# Interface mutations in a minibinder against a LysR domain

The target was a LysR substrate-binding domain-containing protein from Mesorhizobium.

Target sequence: MPAALFRRSTARVELTAAGEGFLIDARRILALNEQAIARVSGQQVAGQVRIGVMEDYGTKILPRLLSGIAERFPLVQVEMEIGLTARLLKRLGSSFDAVIAMHPEGTTEGDLICRERAIWAAAATRAVEELDLLPVALSSPDCLFRSWAIEALNKAGRPWRLAYVSPSLSATEAIVEQGLAVTVVKGSMLAPGLRDVHPGRHVPPLPGAEIRLHHAATSSASAALVVEHLAQRLRLSALGS

Starting minibinder: MTPRQIGGLLAFDVLNAPGLTYRQKLVYLKLIDVQVAVLQRGIDPDEAIRETAERYGVSEDEARRIYDEVEAEFRRH

A model of the two together, with the target as the first chain:
């Protein structure tokens, strides 16, 4: 009897834990096939790759990875748009071949890149968190870290006020560096002029986060190949952290 | 199981299938990935199926047949 294509055995229970890894491997196999065909045909990979990304990743992480992409794929145009996870993800496929986004722990969409801490940050040289009414600088209402900050402060009964609002992370960090407020940032992205305010008397603990890469299933072969190379470099960068 | 976990299990079966040609394996792997996107984001698979057929040099009927098989396997899990 021929073996069934799709098996249903006890061994599959053990494979469930590795299942997401095999999906990633399948994408790598598809990308290698495209690369091999391109090499044999003499075609250079060209065209447009559209990436949606969070501001900190788009300014601090992605540019370093793009140097390797530019070397490997010199004819590819990369379009990068900075935005918030929810807004970027709504446009995956239609506007983006890939989205790098932040999620709560336990998210099932997208490929896990790394786990990330959410931390309170204040000016390195000032203890603004000691004020009785905590001044807070936060992003727009659909920002995950804003929701977490507000929920945590309210749950702890910590008096606070929304002193500054900006969709720009760089503007928010500049305000915080002046000692005017605290904000929430990724622990891996703490700027030199800021310090980690540990949970305690002044600020409550925050939940953990995950950084995930989302692929558009409808991307061109060239875009998918470039995105897979980006994904590999992004994972390696996270391991070196 | 999440759609991504199911997709991985099906991809494993495809990679190890003795009765599939290389081209068929590529089509199955691609359409598994499409179905994950359908289940997680609600995309319409029709254009992706057509693109897959063109990409890998199979008929649209064959790609649709493979997609229907993949979709059915996701439902069984």
């Amino acid at each position: 009897m021929p073996a069934a294509l799709f098996r249903r055995s006890t061994a599959r229970v053990e494979l469930t834990a590795a299942g997401e890894g095999f999906l990633i491997d399948a994408r790598r196999i598809l990308a290698l096939n495209e690369q091999a065909i391109a090499r044999v045909s003499g075609q250079q990979v060209a065209g447009q790759v559209r990436i949606g990304v969070m501001e900190d990743y788009g300014t601090k992480i992605l540019p370093r990875l793009l140097s390797g992409i530019a070397e490997r794929f010199p004819l590819v145009q990369v379009e990068m748009e900075i935005g918030l996870t929810a807004r970027l993800l709504k446009r995956l496929g239609s506007s983006f071949d890939a989205v790098i986004a932040m999620h709560p722990e336990g998210t099932t969409e997208g490929d896990l890149i790394c786990r990330e801490r959410a931390i309170w940050a204040a000016a390195a040289t000032r203890a603004v968190e000691e004020l009785d009414l905590l001044p807070v600088a936060l992003s727009s209402p659909d920002c995950l870290f804003r929701s977490w900050a507000i929920e945590a402060l309210n749950k702890a009964g910590r008096p606070w006020r929304l002193a500054y609002v900006s969709p720009s992370l760089s503007a928010t960090e500049a305000i915080v560096e002046q000692g005017l407020a605290v904000t929430v940032v990724k622990g891996s992205m703490l700027a030199p002029g800021l310090r980690d305010v540990h949970p305690g008397r002044h600020v409550p603990p925050l939940p953990g986060a995950e950084i995930r890469l989302h692929h558009a299933a409808t991307s061109s072969a060239s875009a998918a190949l470039v995105v897979e190379h980006l994904a590999q470099r992004l994972r390696l960068s996270a391991l070196g952290s | 199981m999440t759609p991504r976990q199911i997709g991985g299990l099906l991809a494993f079966d495809v990679l190890n299938a003795p009765g599939l040609t290389y081209r068929q394996k590529l089509v199955y792997l691609k359409l598994i990935d499409v179905q994950v996107a359908v289940l997680q984001r609600g995309i319409d698979p029709d254009e992706a199926i057509r693109e897959t057929a063109e990409r890998y040099g199979v008929s649209e009927d064959e790609a649709r047949r493979i997609y229907d098989e993949v979709e059915a396997e996701f439902r069984r899990h």

Every structure and binding effect described here was predicted by computation rather than measured.

## 1. Arg4Leu

Binder Arg4, in helix 1, formed salt bridges with target Glu20 and Asp111 and a hydrogen bond to the Gly110 backbone. Replacing it with leucine greatly reduced predicted binding, so the starting sequence remained the working design. The variant could not be placed reliably, probably because leucine supplies neither the charge nor the hydrogen bond suited to this acidic patch.

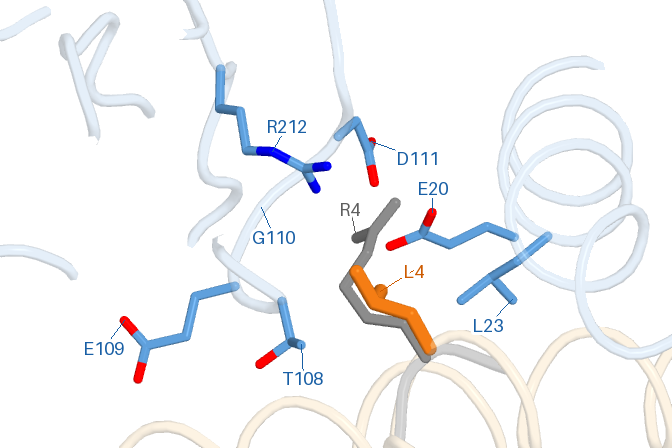
Arg4Leu near target Glu20, Gly110 and Asp111, with the old side chain gray, the new one orange and target residues blue. Only one of the repeated predictions is pictured each time, with dashes for its possible hydrogen bonds; the text follows the consensus of the predictions, so the two can differ.

## 2. Glu69Asp

This mutation shortened a helix 4 residue that rested against target Phe6. Predicted binding was essentially unchanged, and glutamate stayed. Asp69 touched target Pro2 instead, while contacts elsewhere were both gained and lost, suggesting that side-chain length mattered little here.

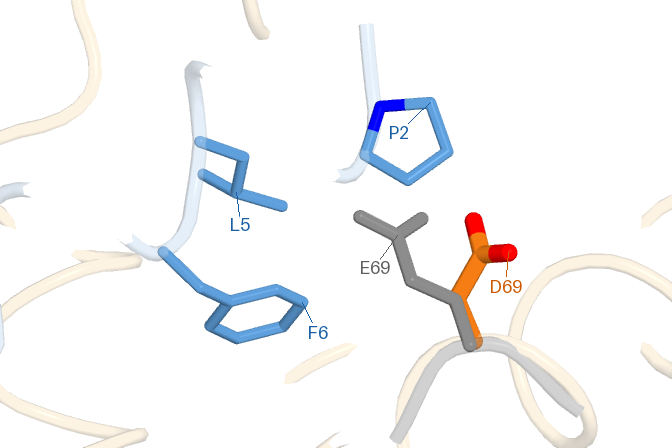
Glu69Asp beside target Pro2, Leu5 and Phe6.

## 3. Leu9Gln/Val36Ile/Ala37Asp

Binder Leu9 in helix 1 contacted target Leu15; in helix 2, Val36 met target Leu23 and Ala37 grazed target Ala217. The variant scored far below the working design and was discarded. No dependable pose emerged, and the loss could not be assigned to one mutation.

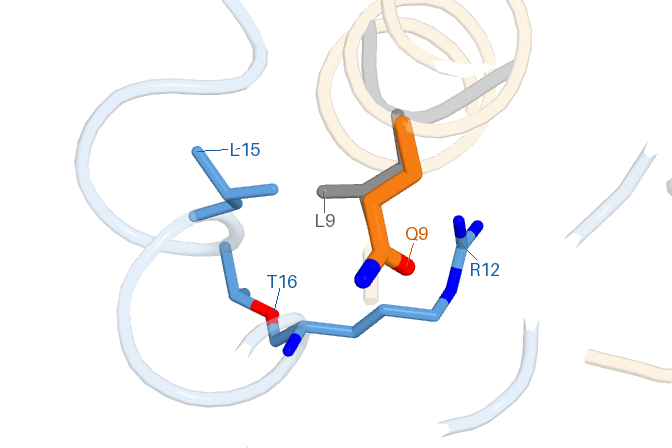
Leu9Gln, laid onto the earlier design's pose, near target Arg12, Leu15 and Thr16.

## 4. Asp33Met

Binder Asp33, in helix 2, formed a salt bridge with target Arg27. Methionine greatly improved predicted binding and entered the working design. It lay against target Leu23, Ala26, Arg27 and Leu30, while binder Ala11 and Leu15 gained contact with target Phe22. Covering this largely nonpolar helix face was probably worth more than the salt bridge.

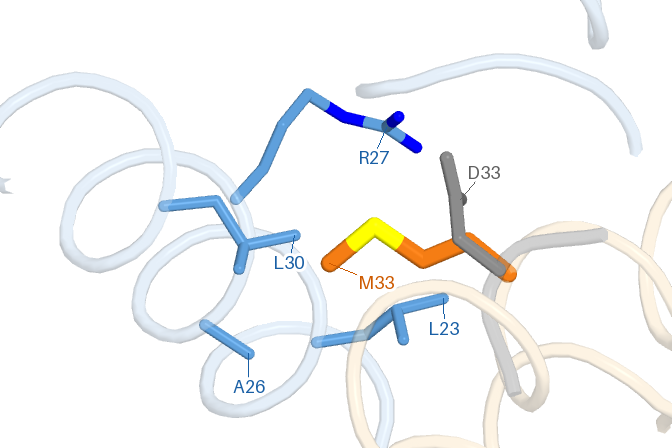
Asp33Met among target Leu23, Ala26, Arg27 and Leu30.

## 5. Arg41Ile

Farther along helix 2, Arg41 leaned on target Leu92 and Glu109. Isoleucine was predicted to destabilize the complex severely and was rejected. It retained only the Leu92 contact, and the recent gains at target Phe22 disappeared. A long, positive side chain may suit the neighborhood of acidic Glu109.

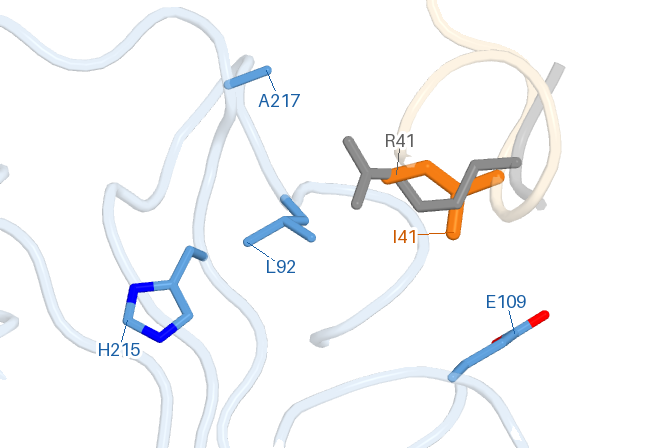
Arg41Ile near target Leu92 and Glu109.

## 6. Leu26Met

Binder Leu26, in helix 2, touched target Leu30 and Asn33. The variant ranked about level with the working design, which kept leucine. Methionine met the same partners, so either hydrophobic side chain appeared adequate.

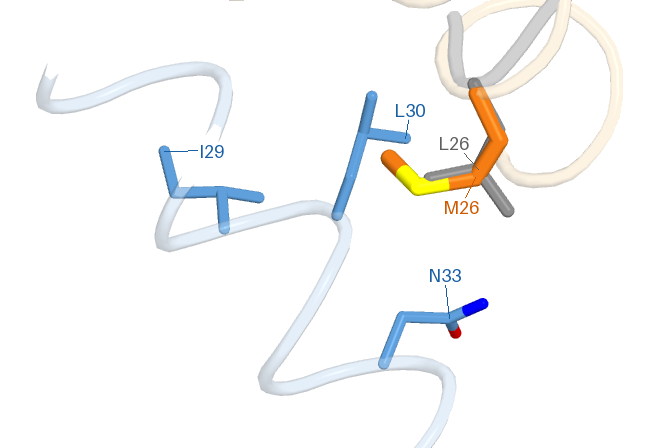
Leu26Met beside target Ile29, Leu30 and Asn33.

## 7. Leu9Gln/Met33Leu/Ala37Asp

Binder Leu9 now lacked a steady partner, Met33 covered the patch around target Ala26, and Ala37 brushed target Ala217. The mutations left predicted binding about unchanged and were not retained.

Gln9 hydrogen-bonded to target Thr16 and the Arg12 backbone, Leu33 reached only target Leu23 and Arg27, and Asp37 remained peripheral. Gains and losses may have cancelled. Since Gln9 and Asp37 were tolerated here, variant 3 perhaps suffered from Ile36 or from combining its mutations with Asp33.

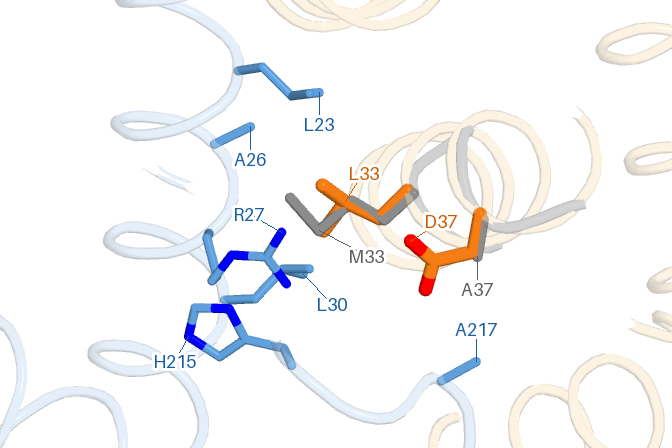
Met33Leu/Ala37Asp with target Leu23, Arg27, His215 and Ala217.

## 8. Leu9Gln/Glu51Gln/Ile66Met

Neither Leu9 nor Ile66, in helix 4, consistently touched the target, whereas Glu51 in helix 3 contacted target Thr218 and hydrogen-bonded to the Ser219 backbone. The variant was predicted to bind better and became the working design.

Gln9 rested on target Arg12 and hydrogen-bonded to the backbone of target Val13 and Leu15. Gln51 bonded to the target's Thr218 backbone, and Met66 made no steady contact. Glutamine amides plausibly suited the exposed backbone of these loops, although no mutation was tested alone.

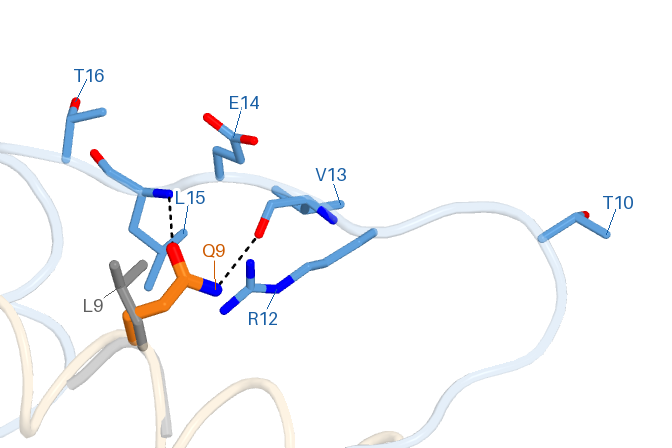
Leu9Gln beside target Arg12, Val13 and Leu15.

## 9. Gln5Asp/Leu20Lys/Arg41Glu

Gln5 in helix 1 skimmed the target around Glu20, binder loop residue Leu20 touched target Leu5, and Arg41 met target Leu92 and Glu109. Predicted binding was sharply reduced, and the variant was dropped. It had no reliable pose. The new carboxylates may have repelled the target's glutamates, and lysine may have disrupted a nonpolar contact.

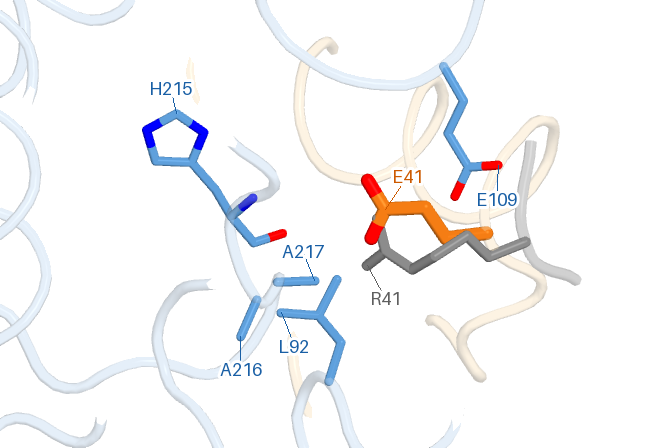
Arg41Glu, laid onto the earlier design's pose, near target Leu92 and Glu109.

## 10. Arg4Met/Ala37Trp/Glu47Phe

Binder Arg4 bridged target Glu20 and Asp111, Ala37 lay at the edge of target Ala217, and Glu47 in helix 3 touched target Thr218. This combination ranked worse and was set aside.

Met4 kept much of the packing but lost the salt bridges and hydrogen bond. Trp37 spread over target Gly93 and Ala216 through Thr218, Phe47 stayed on target Thr218, and binder Arg41 lost its partners. The added aromatic surface apparently could not offset these losses.

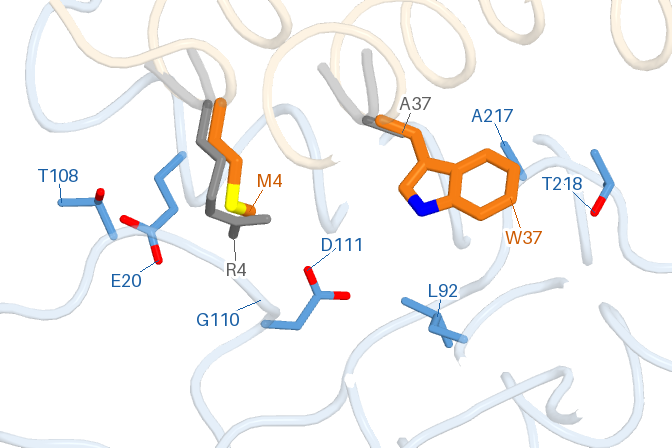
Arg4Met/Ala37Trp with target Glu20, Asp111, Ala217 and Thr218.

## 11. Arg4Glu/Leu26Ala/Arg55Lys

Binder Arg4 occupied the acidic patch, Leu26 met target Leu30 and Asn33, and Arg55 in helix 3 touched target Ala221. The variant was predicted to bind far worse and was rejected. No trustworthy pose resulted. Charge repulsion at position 4 was a likely contributor, though the other mutations could have added to the loss.

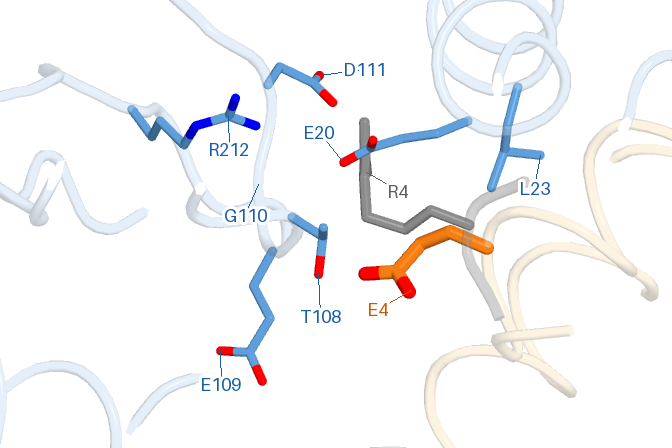
Arg4Glu near target Glu20, Glu109 and Asp111.

## 12. Tyr22Leu/Lys30Gln/Met33Leu

In helix 2, Tyr22 hydrogen-bonded to target Asn33, Lys30 bonded to the target's Ala217 backbone, and Met33 spanned target Leu23 to Leu30. The variant scored about the same, leaving the working design in place. Leu22 lost steady contact, Gln30 settled against target Leu30, and Leu33 again met target Leu23 and Arg27. Both hydrogen bonds seemed dispensable in this combination.

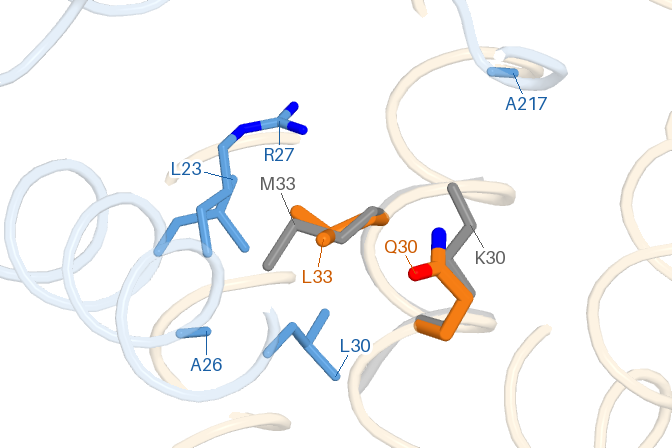
Lys30Gln/Met33Leu with target Leu23, Arg27, Leu30 and Ala217.

## 13. Leu29Asn/Glu47Met/Glu73Ala

Binder Leu29 in helix 2, Glu47 in helix 3 and Glu73 in helix 4 contacted target Leu30, Thr218 and Phe6, respectively. Together the mutations were predicted to destabilize the complex greatly, and none was kept. The binder's placement became uncertain. Burying polar asparagine against a hydrophobic helix face was a plausible cause, but it was not isolated.

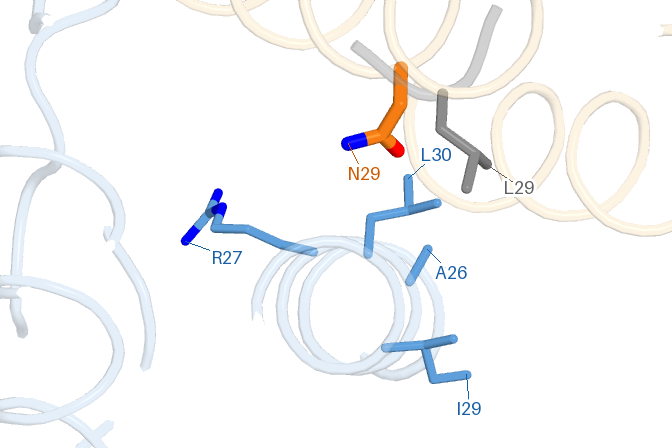
Leu29Asn near target Ala26, Ile29 and Leu30.

## 14. Gln40Arg

Gln40, in helix 2, hydrogen-bonded to the backbone of target Thr108 and lay against target Glu109. Arginine reduced predicted binding, so glutamine remained. Arg40 still hydrogen-bonded to Thr108 and touched both target residues, leaving the decline without a clear explanation in the contacts.

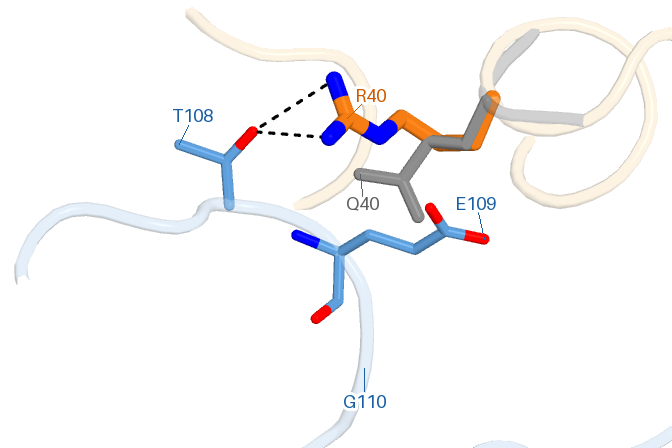
Gln40Arg beside target Thr108, Glu109 and Gly110.

## 15. Thr2Ser

Thr2, in the binder's N-terminal loop, rested on target Thr108. With serine, predicted binding was effectively unchanged, and threonine was retained. The contact persisted, suggesting that threonine's methyl group contributed little.

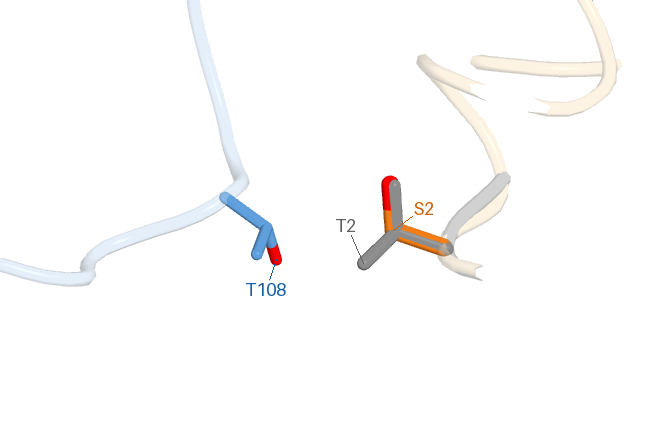
Thr2Ser beside target Thr108.

## 16. Leu10Thr/Tyr22Arg/Ala48Ser

Leu10 in helix 1 touched target Phe6, Tyr22 bonded to target Asn33, and Ala48 in helix 3 met target Ala217. The variant scored below the working design and was discarded.

Its pose differed: Arg22 kept a hydrogen bond to target Asn33, but Thr10 and Ser48 merely grazed target Phe22 and Thr218, respectively. Replacing nonpolar contacts with hydroxyl groups may have encouraged the shift.

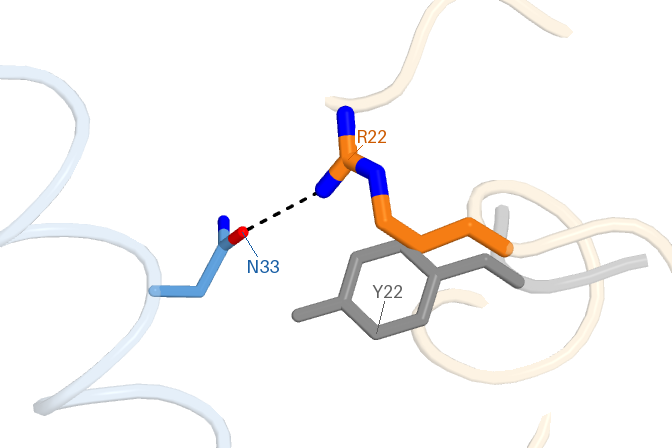
Tyr22Arg beside target Asn33.

## 17. Leu10Met

Binder Leu10, lying against target Phe6, was next mutated alone. The variant ranked about the same and was not adopted. Methionine preserved that contact, although binder Arg41 lost touch with target Glu109. A similarly sized hydrophobic residue appeared sufficient.

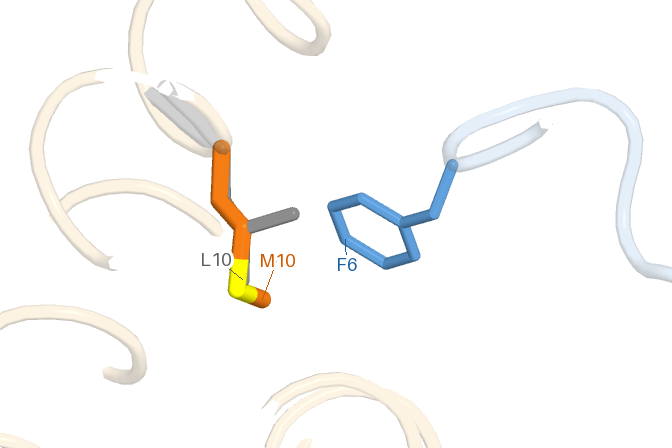
Leu10Met beside target Phe6.

## The final design and what the target favors

The best design was variant 8, carrying Leu9Gln/Asp33Met/Glu51Gln/Ile66Met relative to the start. It was predicted to bind far better than the starting design, with a confidently modelled interface.

Final sequence: MTPRQIGGQLAFDVLNAPGLTYRQKLVYLKLIMVQVAVLQRGIDPDEAIRQTAERYGVSEDEARRMYDEVEAEFRRH

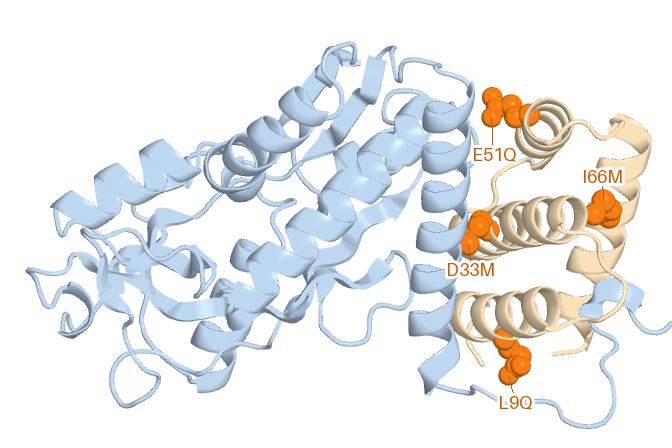
The final complex, with the target pale blue, the binder pale orange and side chains differing from the start as orange spheres.

The predictions favored arginine at binder position 4, pairing with target Glu20 and Asp111, and at position 41, beside target Leu92 and Glu109. They also favored hydrophobic residues at binder positions 26, 29 and 33, facing the target helix from Leu23 to Leu30. Met33 gave the only gain traced to a single mutation, and leucine was tolerated there in combinations. Leucine or methionine at position 10 suited target Phe6, while glutamines at 9, 40 and 51 bonded to target loop backbones, although 9 and 51 improved the ranking only together with Met66.

The predictions argued against replacing either key arginine with a neutral or acidic residue, leaving aspartate at 33, or placing arginine at 40. Less certainly, because the evidence came from combined mutations, they disfavored polar replacements for binder Leu10, Leu20 and Leu29.